Researcher: An arginine on a target loop, hugged by the binder's first helix, marks this site on Treponema 2-amino-4-hydroxy-6-hydroxymethyldihydropteridine pyrophosphokinase.

The target sequence: MAGEFVVLGLGSNRKNDGLDCVGLLGEAVRELSPSFSRFCCSSIYRTKPMYVEAQDDFFNMAMCGVLRERWEPLRFLGEIHRIEALLGRNRAAEIRNGPRSLDIDIEYFGGMKISEPDLTVPHPRVHERAFVLVPACEALSAFGGQDALIEEYSTFLGRIGACGVEKFMDSRDFQNLRARV

The starting 93-residue minibinder: MSKEEKLEEAMDKVDEKLEEIQDKPNASLEEIDEFFDLLEEVVEMADEDNKEEVKEFTKDYITSLMGYVQKHHSMEDYEDQQKKGEKIYKKLK

The predicted pose of the binder on its target:
């Protein structure tokens, strides 16, 4: 029985020896992919916090598709949390728990309106988030058949602009890199 | 405690607080303020021997916290917390 169509926002700010954000995002997609019957990923985008010294860049992408089976949204959130815990820490030299460097958010879940303490869907601030909207529009366009959602997200993006969100790695190159590891 | 042991204890408190915040989607701005208070204690322990370690620690933890704020709070709140992080980081020459 086919599951719902979902849109996920993925972000990374990992800084470690031998790993980078693209690699971590690729690992996240591989862990998520068994849950999907069909999915598309966006390019990887970089967001630079201009005029600040205290922060490194963020890297964002979107993944959208049809879940292989019907999931309860909170159960799917549980799987997301498992993946974040699995991947989000530097394992090479852990002296402390360490800052987390992988976030996966549910932006859209089958047109459902979810309002739980731990989960609000659609994400209440999606209309303000170019780092979500830019990759989401790309992934949705690549997936096809989501014209109403694309129109909605494009309208939001038109209001706020895409300033500061730059393509870092094209979706084709990202797909090729994921296939190797 | 030695100065090095005091620094490690302060860093551990920052780490523990960040984990508490990141384990839930609804951490309050008060909890985030507490993170910055603990981080400021680490920064106040900076000296010529540990300055680079403290700078790297501070930047890494601010970056991770700001990822959380970006995703779970308004852009106005993000900008406010970014300024706070910047002020703390600038104390490190």
């Amino acid at each position: 029985m086919a599951g719902e169509f979902v849109v996920l926002g993925l972000g990374s700010n990992r800084k470690n020896d031998g790993l980078d954000c693209v690699g971590l995002l690729g690992e996240a997609v591989r862990e998520l992919s068994p849950s999907f019957s069909r999915f598309c990923c966006s390019s990887i985008y970089r967001t630079k916090p201009m005029y600040v010294e205290a922060q490194d860049d963020f890297f964002n992408m979107a993944m959208c598709g049809v879940l292989r089976e019907r999931w309860e949204p909170l159960r799917f959130l549980g799987e997301i949390h498992r993946i974040e815990a699995l991947l989000g820490r530097n394992r090479a030299a852990e002296i402390r728990n360490g800052p987390r460097s992988l976030d996966i958010d549910i932006e859209y879940f089958g047109g459902m309106k979810i309002s739980e303490p731990d989960l609000t869907v659609p994400h209440p601030r999606v209309h303000e988030r170019a780092f979500v909207l830019v990759p989401a529009c790309e992934a949705l366009s690549a997936f096809g058949g989501q014209d109403a959602l694309i129109e909605e997200y494009s309208t939001f993006l038109g209001r706020i602009g895409a300033c500061g969100v730059e393509k870092f790695m094209d979706s084709r190159d990202f797909q090729n890199l994921r296939a190797r590891v | 405690m030695s100065k090095e042991e005091k620094l490690e204890e302060a860093m551990d408190k920052v780490d523990e607080k960040l984990e508490e915040i990141q384990d839930k989607p609804n951490a309050s701005l008060e909890e985030i303020d507490e993170f910055f208070d603990l981080l400021e204690e680490v920064v106040e322990m900076a000296d010529e021997d540990n300055k680079e370690e403290v700078k790297e620690f501070t930047k890494d933890y601010i970056t991770s916290l700001m990822g959380y704020v970006q995703k779970h709070h308004s852009m106005e709140d993000y900008e406010d917390q970014q300024k706070k992080g910047e002020k703390i980081y600038k104390k490190l020459k």

Modeller: That arginine is R96. Every structure and shift in binding here is computed, and none is measured. The best design so far serves as the reference for each candidate.

Researcher: What happens with the binder changes P25→I, in a loop, and M66→L, in helix 3?

Modeller: They are predicted to weaken binding greatly. P25 rests against target D118 and M66 against target Q55, but the candidate cannot be placed reliably, so no new contacts explain the drop.

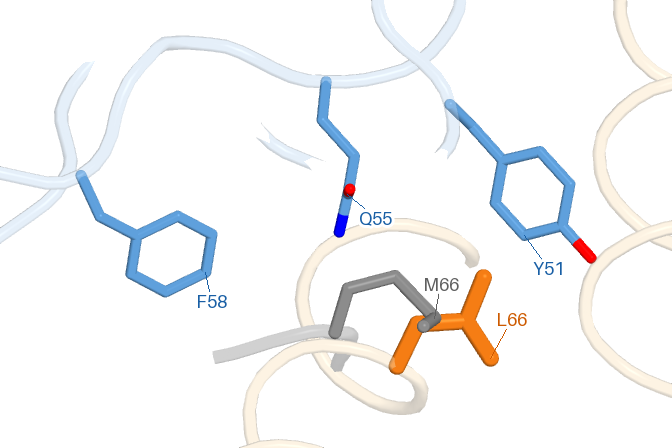
M66→L near target Y51, Q55 and F58, with the old side chain gray, the new one orange and target residues blue. Here and below, any dashes link polar atoms that lie close in one sampled model; the text follows the consensus of the predictions, so the two can differ.

Researcher: And the loop changes H73→R and S74→P?

Modeller: The score is essentially unchanged. Position 73 loses its backbone hydrogen bond to target R129, while P74 settles against target R125. Gains and losses may cancel, and the reference stays.

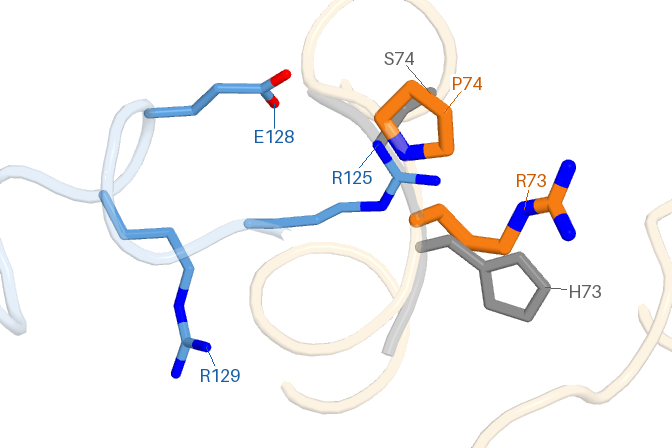
H73→R and S74→P near target R125, E128 and R129.

Researcher: What about E8→R and D23→T in helix 1, with P25→L?

Modeller: That candidate is inferior by the score. The salt bridges from E8 to target R96 and D23 to target R100 disappear, and L25 only grazes the target. Removing acids that face arginines plausibly hurts, though no change is isolated.

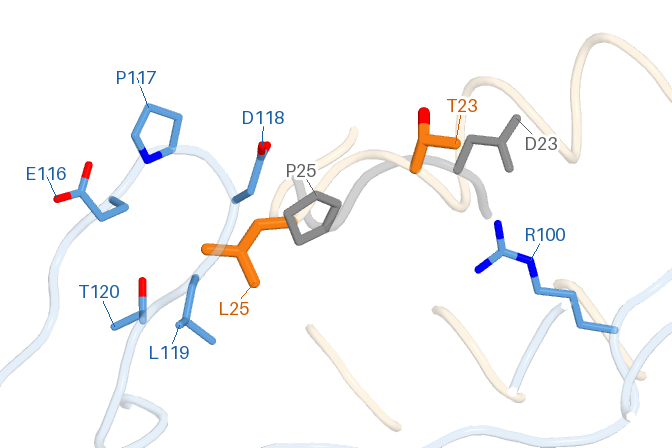
P25→L and D23→T near target R100, P117, D118 and T120.

Researcher: How do M11→D, S64→H and H73→D fare?

Modeller: Predicted binding weakens sharply. In the reference, helix 1's M11 leans on target R96, helix 3's S64 hydrogen-bonds to the target's R100 backbone, and H73's backbone bonds to target R129. The candidate has no trustworthy placement, leaving the cause open.

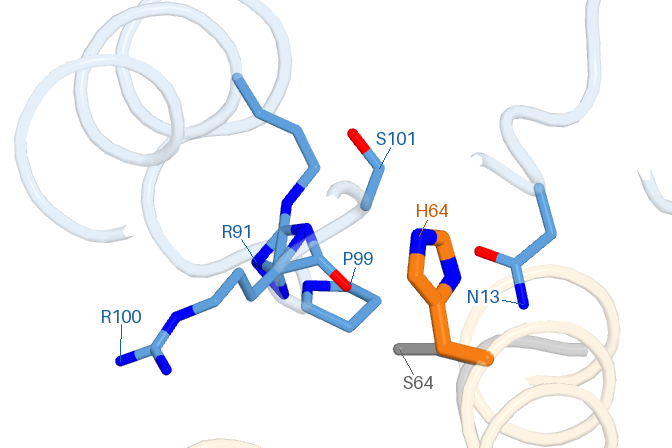
S64→H near target N13, P99 and R100.

Researcher: Take L18→E in helix 1 with E86→I in helix 4.

Modeller: Together they are predicted to weaken binding. E18 keeps contact with target P99 and adds a hydrogen bond to the R100 backbone. I86 meets target Y51 but gives up V52, A54 and a bond to the E53 backbone. Either change could be responsible.

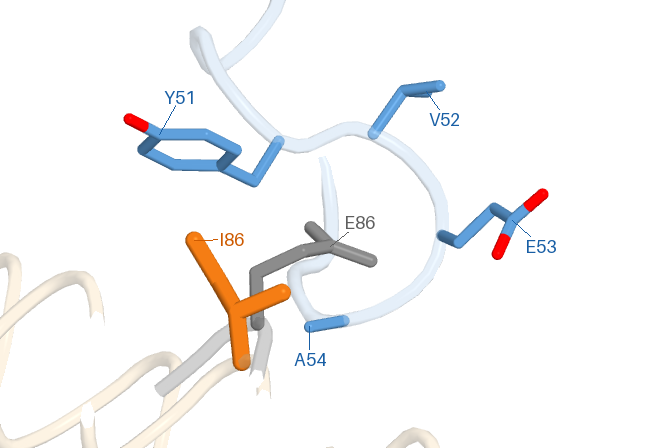
E86→I near target Y51, V52, E53 and A54.

Researcher: What of Q22→M, F57→M and M75→H, in helices 1, 3 and 4?

Modeller: By the score, they are inferior. Position 22 loses its packing and backbone hydrogen bond with target R100, and binder S64 loses its bond there too. Positions 57 and 75 hardly reach the target either way, so loosening around R100 seems the likelier cause.

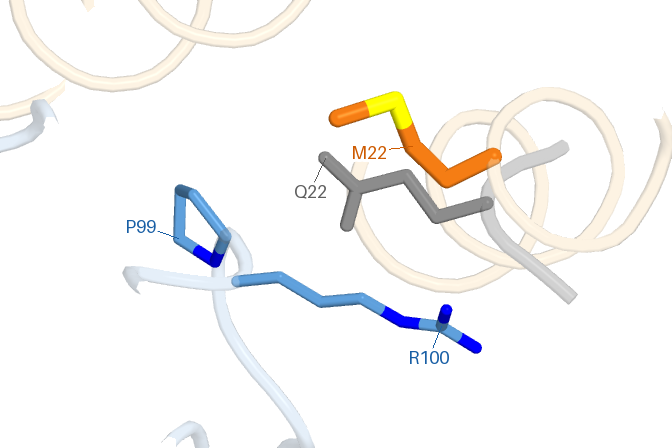
Q22→M near target P99 and R100.

Researcher: And Q22→L with T63→Q in helix 3?

Modeller: This pair is predicted to strengthen binding and becomes the reference. L22 preserves the contacts with target R100. The longer Q63 keeps threonine's contacts, adds a hydrogen bond to the target's N13 backbone and reaches R14 and Q55. That reach may help, although the changes arrive together.

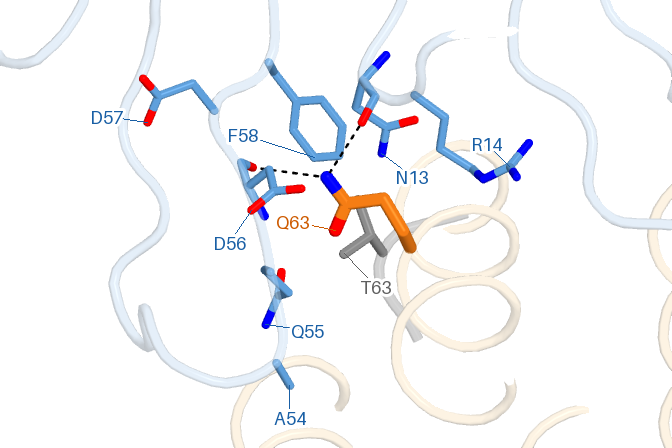
T63→Q near target N13, R14, Q55 and D56.

Researcher: What does P25→K do alone?

Modeller: It leaves predicted binding about level and is not kept. Lysine lies against target D118 as proline does, forming no salt bridge despite the opposite charges.

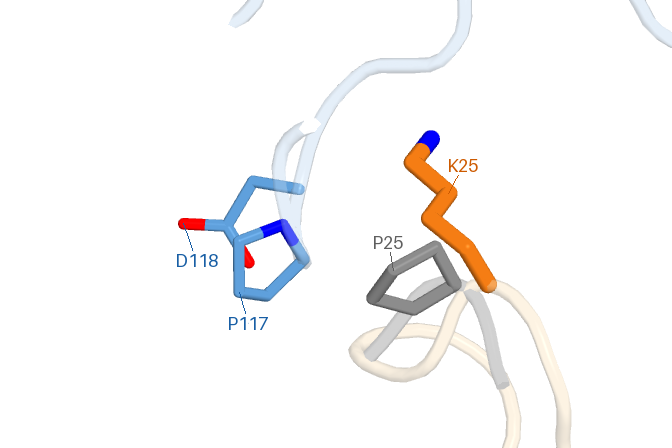
P25→K near target P117 and D118.

Researcher: How about S64→E?

Modeller: It is far inferior by the score. Glutamate retains serine's contact with target P99 and its bond to the R100 backbone, and adds packing against R100. Those contacts don't explain the drop; perhaps a larger, charged group is costly so near the target's backbone.

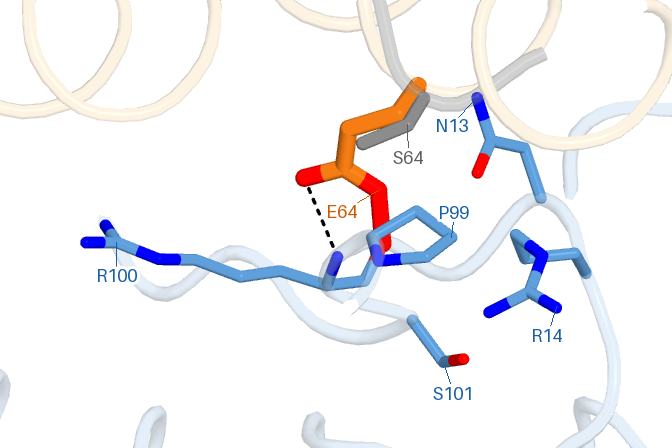
S64→E near target N13, P99 and R100.

Researcher: And Q70→R, further along helix 3?

Modeller: That is superior by the score and carries forward. Arginine still lies against target F58 and F131, but adds hydrogen bonds to T47 and N60, and its backbone bonds to R129. Its long stem and polar tip appear to suit aromatic rings with polar partners nearby.

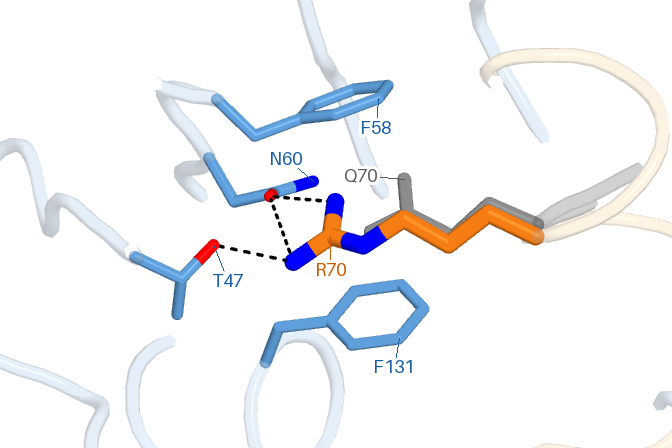
Q70→R near target T47, F58, N60 and F131.

Researcher: What follows from Q63→E?

Modeller: Binding is predicted to weaken. Glutamate gains a salt bridge with target R14 but puts negative charge beside target D56. Since its shape resembles glutamine's, repulsion may outweigh the new attraction.

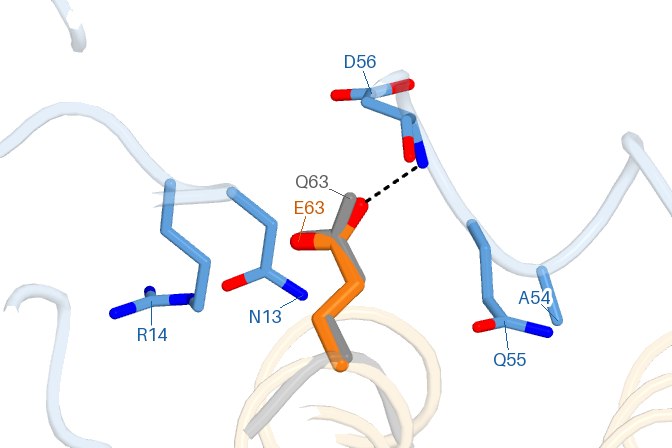
Q63→E near target N13, R14, Q55 and D56.

Researcher: And Q82→L in helix 4?

Modeller: The candidate is inferior by the score. Leucine keeps contact with target Y51 but loses Q55 and the hydrogen bond to the M50 backbone. This suggests that glutamine's polar amide does work a hydrocarbon cannot.

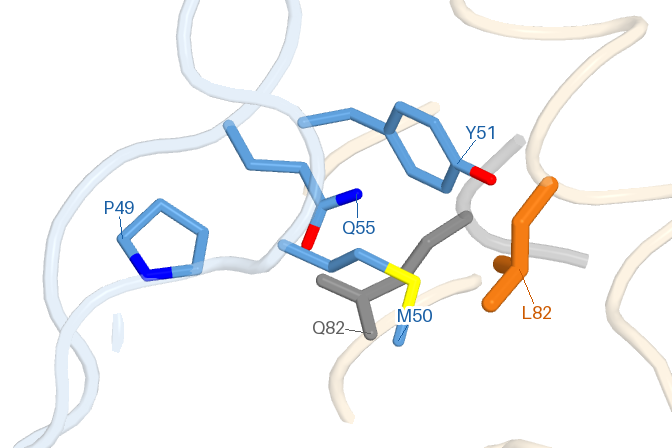
Q82→L near target M50, Y51 and Q55.

Researcher: What happens with R70→Y?

Modeller: It is predicted to weaken binding severely. Tyrosine still meets target F58 and F131, but the hydrogen bonds to T47, N60 and R129 vanish. Aromatic packing alone apparently cannot replace them.

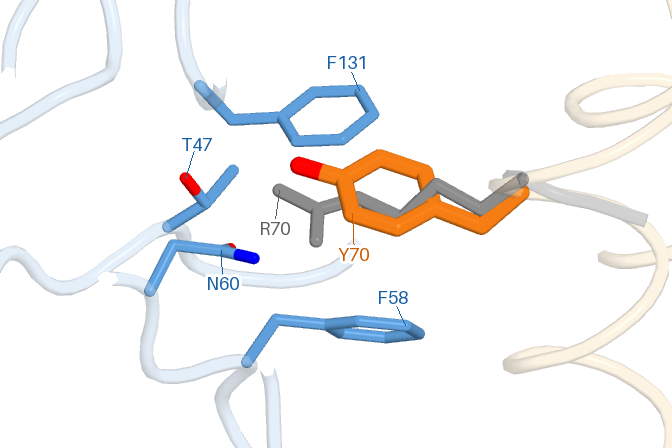
R70→Y near target T47, F58, N60 and F131.

Researcher: How do P25→Y and Q82→Y compare with the reference?

Modeller: They come out inferior by the score. Y25 extends from target D118 to L119, T120 and P124, while Y82 adds packing on target P49 and M50 and a bond to the Y51 backbone. Elsewhere, binder I62 loses target A54 and binder M75 loses target F131, so the bulky rings may disturb the wider fit.

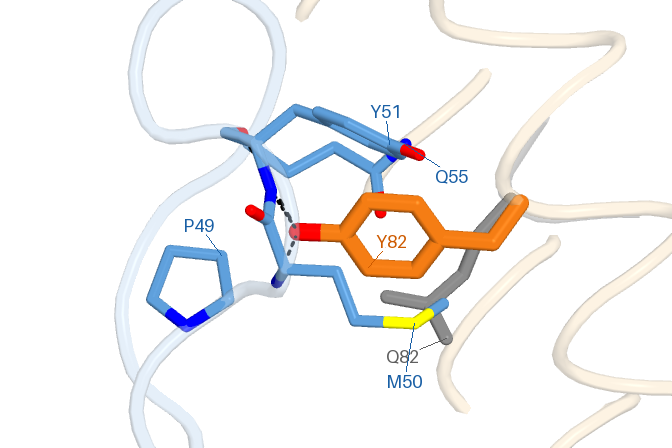
Q82→Y near target P49, M50, Y51 and Q55.

Researcher: What about M66→L and E86→D, with K93→Q at the binder's tail?

Modeller: They are predicted to strengthen binding and form the new reference. L66 touches target Q55 as methionine does. D86 keeps target Y51 but loses bonds to the E53 and A54 backbones, and Q93 gives up a salt bridge with E53. These contacts don't explain the gain, though binder Q63 regains its bond to the target's N13 backbone and binder Q82 now packs against target M50. M66→L also appears in the much weaker candidate with P25→I, so its companion changes seem to matter.

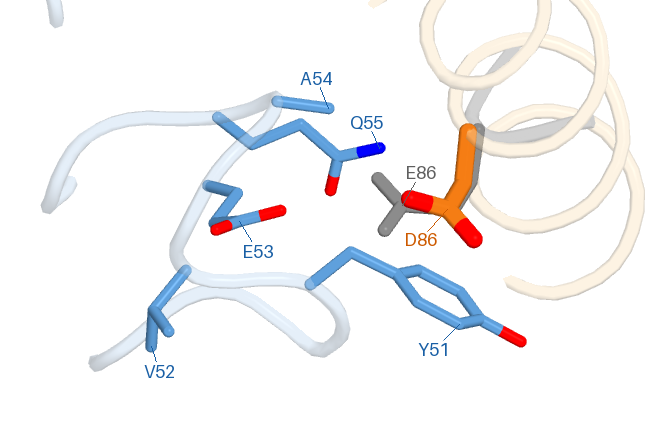
E86→D near target Y51, E53 and A54.

Researcher: And D23→N, the loop change D49→E, and Q63→T?

Modeller: Predicted binding weakens, so the reference stands. N23 reduces the salt bridge with target R100 to a hydrogen bond. T63 loses packing on target R14, Q55 and D56, plus the side-chain bond to N13. Position 49 has no lasting target contact, making the other changes likelier causes.

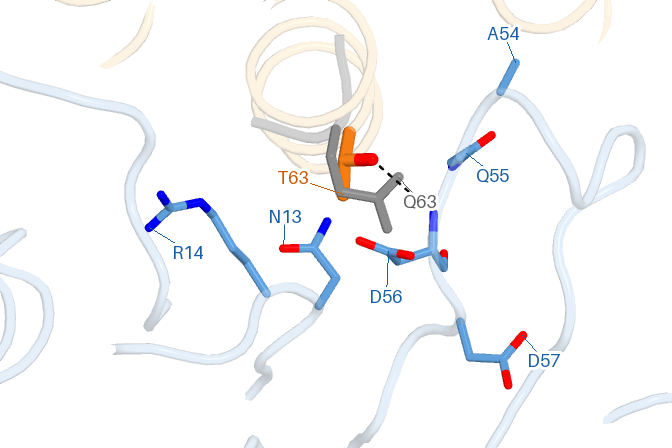
Q63→T near target N13, R14, Q55 and D56.

Researcher: Which design is best overall?

Modeller: The one carrying Q22→L, T63→Q, M66→L, Q70→R, E86→D and K93→Q. It is far superior to the start by the score, with a confidently predicted interface.

Its sequence: MSKEEKLEEAMDKVDEKLEEILDKPNASLEEIDEFFDLLEEVVEMADEDNKEEVKEFTKDYIQSLLGYVRKHHSMEDYEDQQKKGDKIYKKLQ

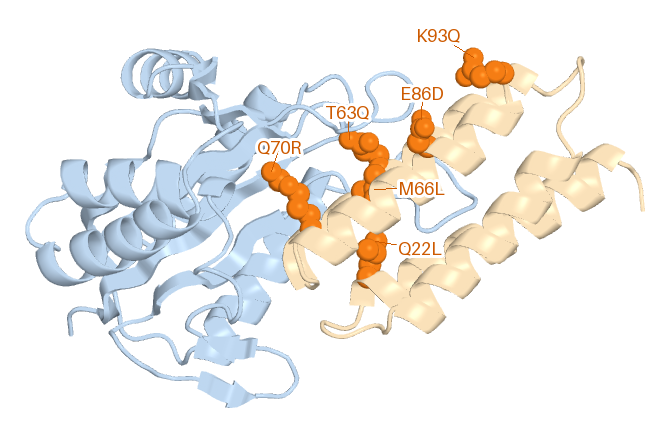
The final complex, with the target pale blue, the binder pale orange and side chains that differ from the start as orange spheres.

Researcher: What does this target want from a binder?

Modeller: The predictions favor an acidic helix 1, with E8 and D12 facing target R96, E19 facing R89 and R100, and D23 facing R100. Between them, binder D15 hydrogen-bonds to target N97 and G98, while nonpolar M11, L18 and L22 pack along the same target loop.

On helix 3, they favor neutral glutamine at 63 to bond with the target's backbone, small serine at 64, and arginine at 70 to lie against target F58 and F131 while reaching T47 and N60. That arginine is the only gain traced to a single change. On helix 4, glutamine at 82 suits the target's M50 backbone.

They disfavor glutamate at binder positions 63 or 64, tyrosine at 70, leucine at 82 and, less certainly, removing helix 1's acids. No candidate changed at position 25 improves, even with extra contacts, so aim for side chains that match the target's charges and hydrogen-bonding groups before adding bulk.